The target is a protein containing a barstar (barnase inhibitor) domain. Its binding site combines helices, the edge of a strand and nearby loops.

Target sequence: MNNQTIYIAKGQEKQIIKKYNLKNYYIAKLDGSNIHTFSDYMNAIIIAFQFPKNMFINTNSIDAYNDWMRDLTWIDQYDGYILIIENFEQMMSSYPKEKGIIMDEFRETICPFWKDEVLHTVVDGKAKGFFVLLVD

Starting nanobody: EVQLVESGGGLVQAGGSLRLSCAASGFAVSLALMDWYRQAPGKQRVVVASISRGGSTMYSNSVKGRFTISRDNAKNTVYLQMNSLKPEDTAVYYCAAAYRDEDGITSLYWGQGTQVTVSS

Co-folded model of the target and the binder:
């Protein structure tokens, strides 16, 4: 499966979760109904992806977010990553531009990095799966 | 059902102390990364203190030396002891948990928050 962002029909994520848990994937789930702003999203990701708290960047910077999501060395024992966003339509529904930027960064920066770019830019870098599953 | 309920907030004078509690149900606090966050009026919600599954703690620079996070596994509760309180500590304080369930999914949980107001 290529690194990508995919709409999944509700209920179909169970088979994907089971398959990729057996493949040693880190799987995190967010509830989009509780994510209203960019700051809400940042806190959700920091907690769900277990960012080291000594990396407190009190910023709404998309660039810092992209750096963190291309690092993940604190959870590097996994062979890949899956982010599940439930209630995706509700997530940041009042801020569609910022929501679009987040999704564009997965498509254009984060997923391609883990697919291939990491092999060229990180010493001893290894390609990993990275999937974003959007569930409504 | 996972639930986090904060308590212990209130009005306190500068230099005073408060102890916040976060009672958890639906999982054991010893199996989760437990955080305290706060949100001051007009500001983004930021982490204040963290305690790992192994008991290691971390603090933001603004509270280090004044605040202490701890947990009581028998009561399934996490605490935030806040000493030498300052007006800038005024905020809603939230408990948060990252818990990996038996299906291998890590999920995020928040409490509803408790207000702390520090008067000068």
């Amino acid at each position: 499966m290529n690194n990508q962002t995919i709409y999944i029909a509700k209920g179909q994520e169970k088979q994907i979760i089971k398959k990729y848990n057996l493949k040693n994937y880190y799987i995190a789930k967010l509830d989009g109904s509780n994510i209203h702003t960019f700051s809400d999203y940042m806190n959700a990701i920091i907690i769900a992806f277990q960012f080291p708290k000594n990396m407190f960047i009190n910023t709404n910077s998309i660039d810092a977010y992209n750096d963190w999501m291309r690092d993940l060395t604190w959870i590097d024992q996994y062979d890949g990553y899956i982010l599940i966003i439930e209630n995706f339509e509700q997530m940041m529904s009042s801020y569609p531009k910022e929501k679009g930027i987040i999704m564009d960064e997965f498509r254009e920066t984060i997923c391609p990095f883990w697919k291939d770019e990491v092999l060229h830019t990180v010493v001893d870098g290894k390609a990993k799966g990275f999937f974003v599953l959007l569930v409504d | 059902e996972v639930q986090l309920v904060e308590s212990g907030g209130g009005l306190v004078q500068a230099g005073g102390s408060l102890r916040l509690s976060c009672a958890a149900s639906g999982f054991a606090v010893s199996l989760a990364l437990m955080d305290w966050y706060r949100q001051a009026p007009g500001k983004q919600r930021v982490v204040v203190a963290s305690i790992s599954r192994g008991g290691s703690t971390m603090y933001s620079n603004s509270v280090k030396g004044r605040f202490t996070i701890s947990r009581d596994n028998a009561k399934n509760t996490v605490y935030l002891q806040m000493n030498s309180l300052k007006p800038e500590d005024t905020a809603v304080y939230y408990c948060a948990a990252a818990y990996r369930d038996e299906d291998g999914i890590t999920s995020l949980y928040w409490g509803q928050g408790t207000q702390v107001t520090v008067s000068s």

Every structure and binding effect described here is computed, not measured. Numbering runs sequentially along each chain and follows no antibody scheme.

At the start, the binder's CDR3 loop pairs with the target's strand at Ile27 and Lys29. Binder residues Tyr37, Ala98, Leu108 and Trp110 surround the target's helical Ile47, while Asp35 in CDR1 forms a salt bridge with target Lys53. Each variant changes the binder and is compared with the parent, the best design so far.

Problem: What happens with glutamine in place of Gly104 and phenylalanine in place of Leu108, both in CDR3?

Solution: Predicted affinity falls sharply. In the parent, Gly104 grazes target Asn21 and Ile27, and Leu108 rests against target Ala44 and Ile47. The variant cannot be placed reliably on the target. Either larger side chain might crowd the interface.

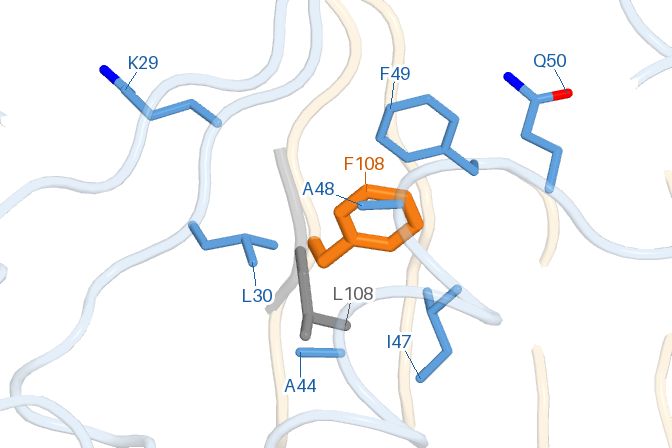
Phenylalanine in place of Leu108, overlaid on the parent's pose near target Leu30, Ala44 and Ile47, with the old side chain gray, the new one orange and target residues blue. Each close-up shows one of several predicted models, with close polar atoms joined by dashes; the text counts only contacts that most of the models share.

Problem: What about asparagine in place of Gly104, with tryptophan in place of Ile105?

Solution: This variant is expected to be a much weaker binder. Ile105 lies against target Ile17 and Lys29 in the parent, but no dependable arrangement emerges after the changes. Tryptophan may be too bulky, or the loop may need glycine's flexibility.

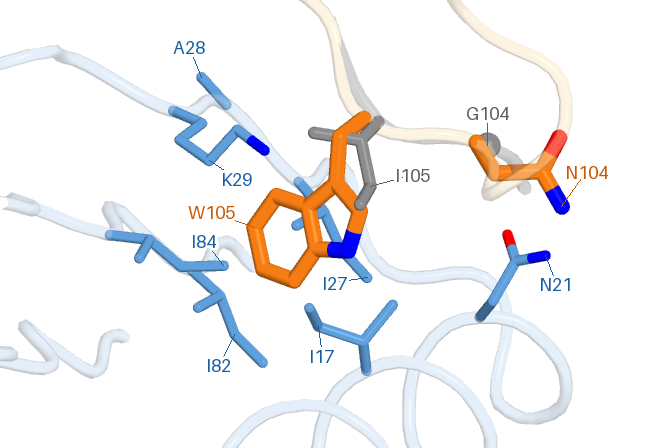
Asparagine in place of Gly104 and tryptophan in place of Ile105, overlaid on the parent's pose near target Ile17, Asn21 and Lys29.

Problem: How does CDR3 respond to isoleucine in place of Ala97 and tyrosine in place of Thr106?

Solution: Predicted affinity rises, and this variant becomes the parent. Residue 97 only brushes target Ile47 in either form. Tyr106 keeps threonine's backbone hydrogen bonds to target Ile27 and Lys29 and adds packing against target Tyr26 and Ala28. A ring covering the strand is a plausible source of the gain, though this pair does not separate the changes.

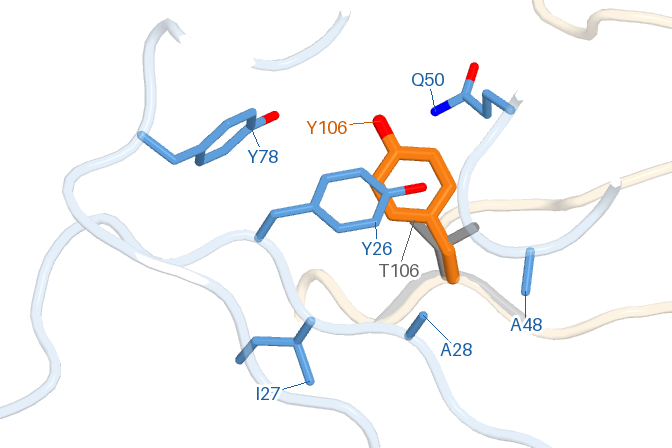
Tyrosine in place of Thr106, beside target Tyr26, Ile27 and Ala28.

Problem: What does tryptophan in place of Ile97 do?

Solution: It is predicted to destabilize the complex greatly. Ile97 scarcely reaches target Ile47, yet the variant has no trustworthy binding position. Perhaps the large ring disturbs the base of CDR3.

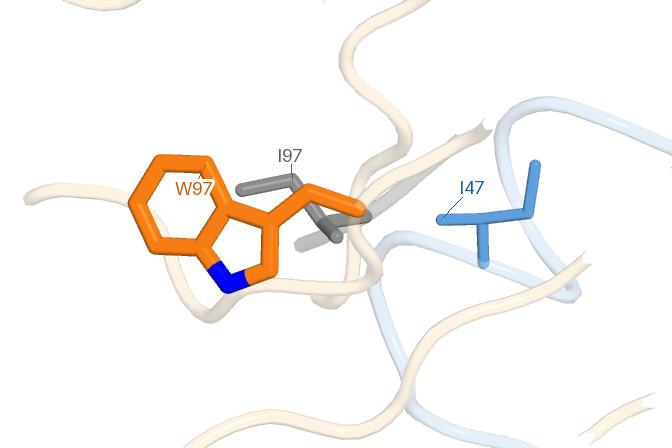
Tryptophan in place of Ile97, overlaid on the parent's pose near target Ile47.

Problem: How does leucine fare in place of Tyr106?

Solution: The modelled interaction gets much weaker. Tyrosine covers target Tyr26 and Ala28 while its backbone pairs with the strand, whereas the leucine variant does not dock convincingly. Hydrophobic character alone seems insufficient here.

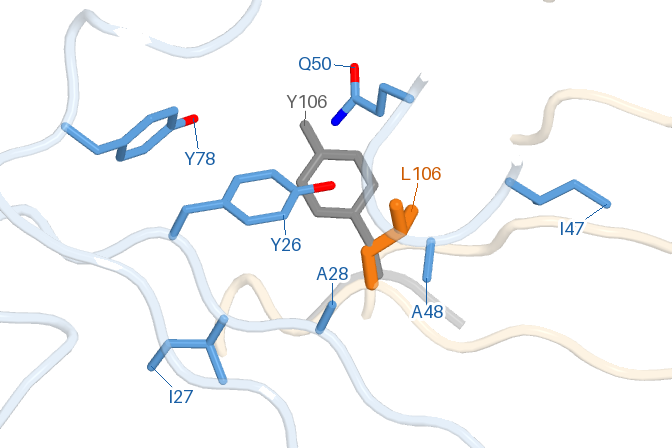
Leucine in place of Tyr106, with target Tyr26, Ile27 and Ala28.

Problem: What follows from asparagine in place of Leu33 in CDR1 and leucine in place of Ala98 in CDR3?

Solution: The pair is predicted to stabilize the complex, and both changes are carried forward. Leu98 retains alanine's contacts with target Ile47 and Ala48 and extends to Gln50, possibly filling spare room beside the helix. Residue 33 trades a glancing contact with target Lys53 for one with Gln50, and binder Ser50 stops packing against that lysine. Either change could contribute.

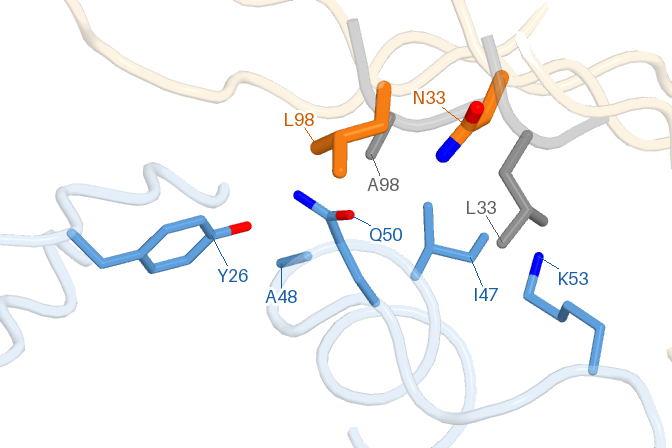
Asparagine in place of Leu33 and leucine in place of Ala98, near target Ile47, Ala48 and Gln50.

Problem: What if alanine goes back in place of Ile97?

Solution: The result is expected to be a stronger binder and becomes the parent. Neither side chain now touches the target consistently, so contacts do not explain the gain. A small residue may suit the base of the loop, which would also fit the tryptophan result. By inference, Tyr106 drove the gain it earlier shared with Ile97.

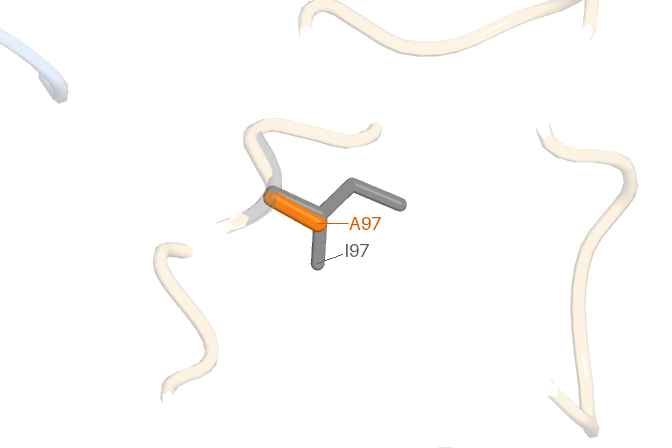
Alanine in place of Ile97, with no target residue close enough to be drawn.

Problem: In CDR2, what is the effect of leucine in place of Tyr59?

Solution: Predicted affinity stays about level, and the parent is kept. Neither residue makes lasting contact with the target, which probably explains the tolerance.

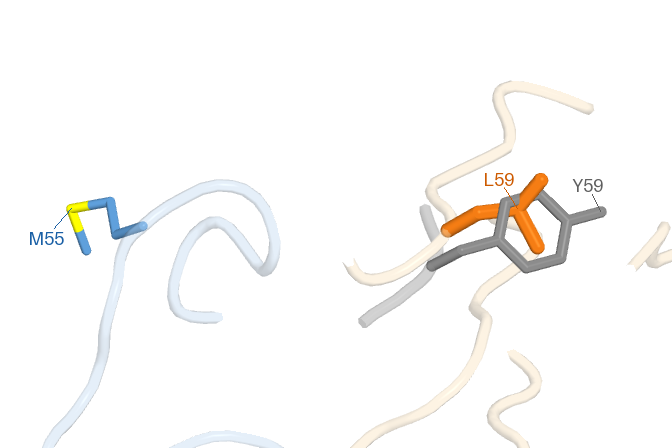
Leucine in place of Tyr59, with target Met55.

Problem: What comes of arginine in place of Asp35 in CDR1 and isoleucine in place of Met58 in CDR2?

Solution: Predicted affinity falls steeply. In the parent, Asp35 pairs with the positive charge of target Lys53, and Met58 leans on that lysine and the neighbouring Asn54. The variant yields no reliable complex. Arginine would turn attraction into repulsion, a likely cost, but replacing flexible methionine with a branched side chain may also matter.

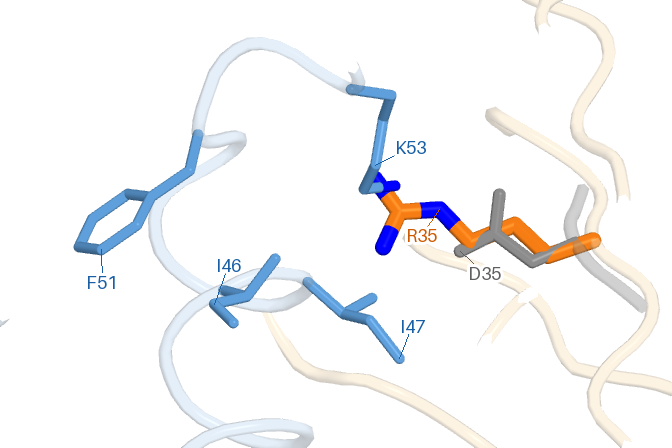
Arginine in place of Asp35, overlaid on the parent's pose near target Ile47 and Lys53.

Problem: How does CDR2 take glycine in place of Ser50 and histidine in place of Tyr59?

Solution: The modelled interaction is essentially unchanged, so the parent stands. Glycine gives up only serine's faint contact with target Lys53, and residue 59 still has no steady partner. Neither parental side chain appears essential.

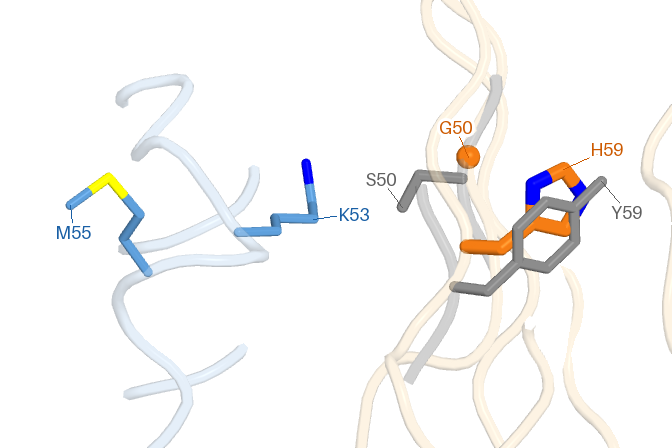
Glycine in place of Ser50 and histidine in place of Tyr59, with target Lys53 and Met55.

Problem: What happens with glutamine in place of Leu98?

Solution: The change is predicted to destabilize the complex severely. Leu98 nestles against target Ile47, Ala48 and Gln50, while the variant's placement is uncertain. Glutamine is similar in size, so the likely trouble is burying a polar amide against a largely nonpolar patch.

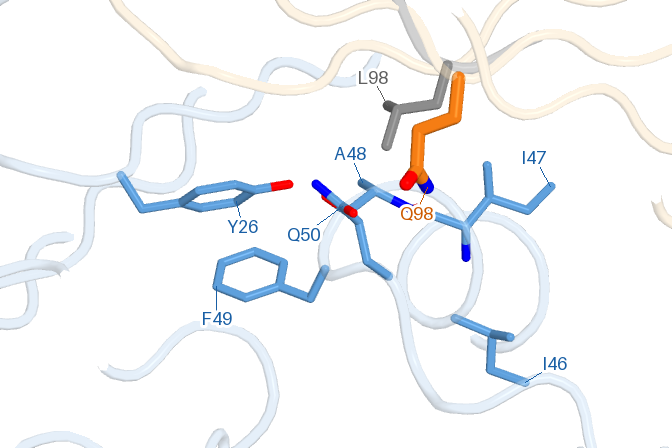
Glutamine in place of Leu98, overlaid on the parent's pose near target Ile47, Ala48 and Gln50.

Problem: And if serine in place of Asn33 accompanies glutamine in place of Leu98?

Solution: This too is expected to be a far weaker binder than the parent. Asn33 only skims target Gln50, whereas Leu98 sits against the helix, and again no clear binding mode appears. Glutamine alone produces a large loss, so serine's effect cannot be read.

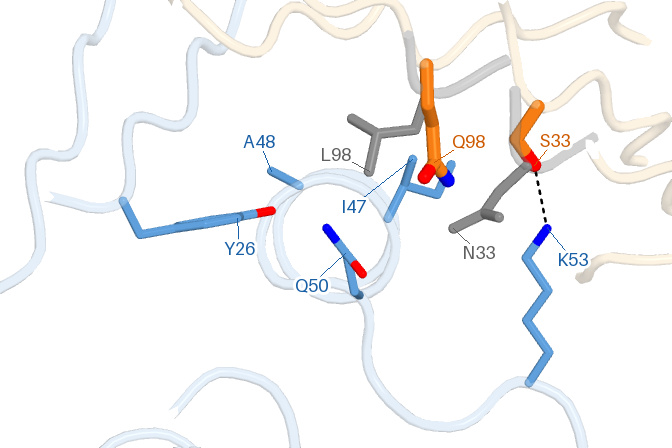
Serine in place of Asn33 and glutamine in place of Leu98, with target Ile47, Gln50 and Lys53.

Problem: What about alanine in place of Arg53 in CDR2, with lysine in place of Tyr106?

Solution: The modelled interaction gets far weaker. Binder Arg53 has only marginal contact with target Gln50, while Tyr106 lies across target Tyr26 and Ala28. The variant's contacts cannot be assigned with confidence. Loss of the ring is the likelier cause, given the result with leucine there, though alanine is not tested separately.

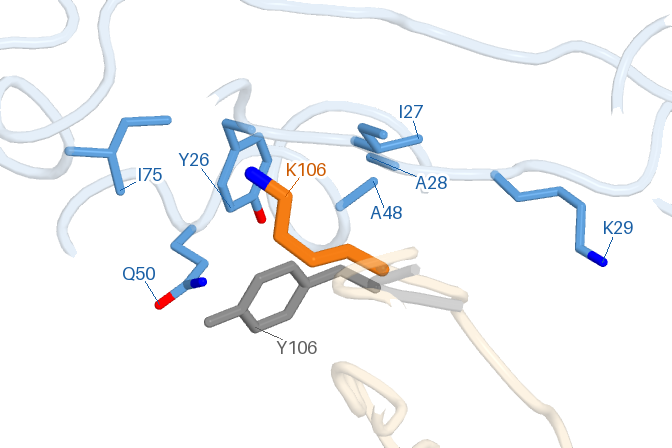
Lysine in place of Tyr106, overlaid on the parent's pose near target Tyr26, Ala28 and Lys29.

Problem: What results from asparagine in place of Tyr59 and tyrosine in place of Arg100?

Solution: Predicted affinity falls a long way, and no credible docking remains. Arg100 in CDR3, hydrogen-bonded to target Tyr78 in the starting design, merely grazes target Asn21 in this parent. Binder Tyr59 has no steady contact, so the contacts leave the loss unexplained. The earlier tolerance at 59 points tentatively to position 100.

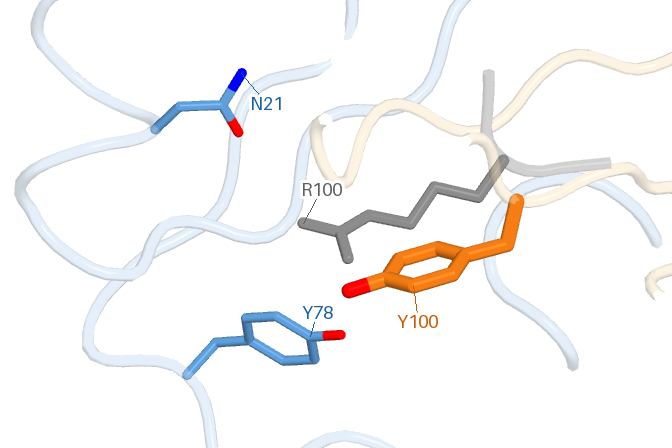
Tyrosine in place of Arg100, overlaid on the parent's pose near target Asn21 and Tyr78.

Problem: What if leucine goes back in place of Asn33?

Solution: The modelled interaction gets weaker. Asparagine's light contact with target Gln50 disappears, the binder shifts, and its Asp103 loses a backbone hydrogen bond with target Asn21. This single change supports a role for Asn33, perhaps in seating the binder.

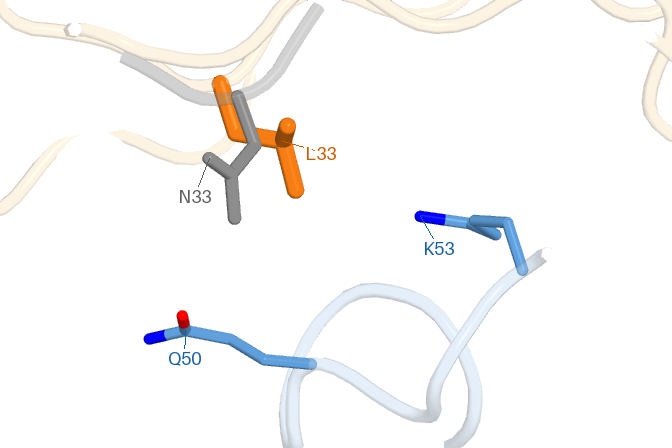
Leucine in place of Asn33, with target Gln50 and Lys53.

Problem: How do tryptophan in place of Leu98 and histidine in place of Gly104 fare together?

Solution: They are predicted to destabilize the complex greatly. In the parent, Leu98 fits against target Ile47, Ala48 and Gln50, and Gly104 passes close to target Asn21 and Ile27. The variant has no well-defined position on the target. Added bulk at either site could be responsible.

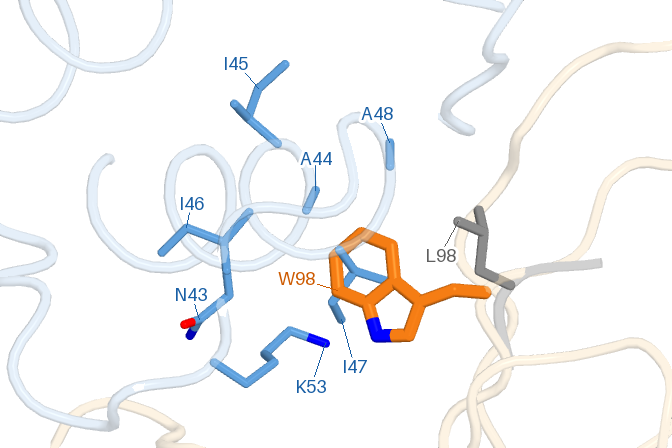
Tryptophan in place of Leu98, overlaid on the parent's pose near target Ile47, Ala48 and Lys53.

Problem: What does isoleucine in place of Tyr106 do?

Solution: Predicted affinity falls sharply. The backbone hydrogen bonds to target Ile27 and Lys29 survive, as does contact with target Tyr26. However, packing against target Ala28 is lost, and binder Ile105 no longer presses against target Ile27. A broad, flat ring apparently covers this strand in a way that branched side chains cannot.

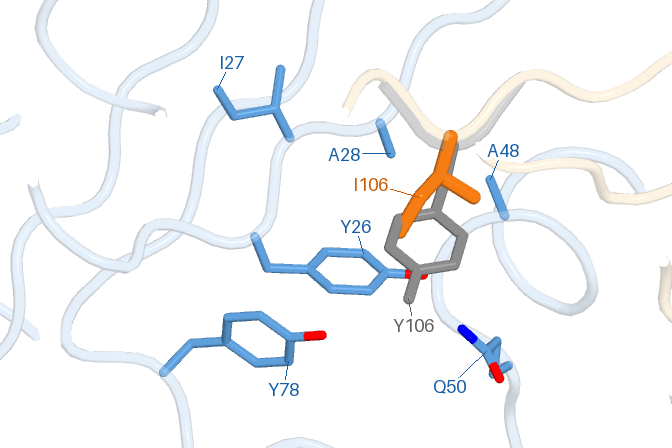
Isoleucine in place of Tyr106, beside target Tyr26, Ile27 and Ala28.

The best design overall carries asparagine in place of Leu33, leucine in place of Ala98 and tyrosine in place of Thr106. It is expected to be a much stronger binder than the start, and its interface is predicted with confidence.

Final sequence: EVQLVESGGGLVQAGGSLRLSCAASGFAVSLANMDWYRQAPGKQRVVVASISRGGSTMYSNSVKGRFTISRDNAKNTVYLQMNSLKPEDTAVYYCAALYRDEDGIYSLYWGQGTQVTVSS

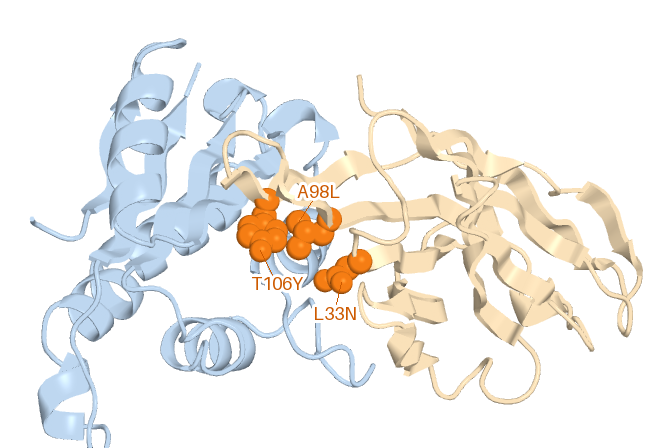
The whole final complex, with the target pale blue, the binder pale orange and the side chains that differ from the start as orange spheres.

Against this target, the predictions favor a CDR3 that pairs with the strand and packs against the adjacent helix. Binder position 106 does best with an aromatic tyrosine over target Tyr26 and Ala28, and position 98 with a medium-sized, nonpolar leucine against target Ile47, Ala48 and Gln50. Binder Tyr37, Leu108 and Trp110 complete the cluster around target Ile47, while binder Ile105 adds nonpolar contact along the strand. An acidic Asp35 and a flexible Met58 on the binder meet target Lys53. In support, the predictions prefer a small alanine at binder position 97 and a polar asparagine at 33, and they allow some freedom at 50 and 59.

They disfavor aliphatic replacements for the binder's Tyr106, glutamine at 98 and bulk at 97. A positive charge at 35, replacement of Gly104, and large rings at 98, 100, 105 or 108 also call for caution, although that evidence comes only from paired changes.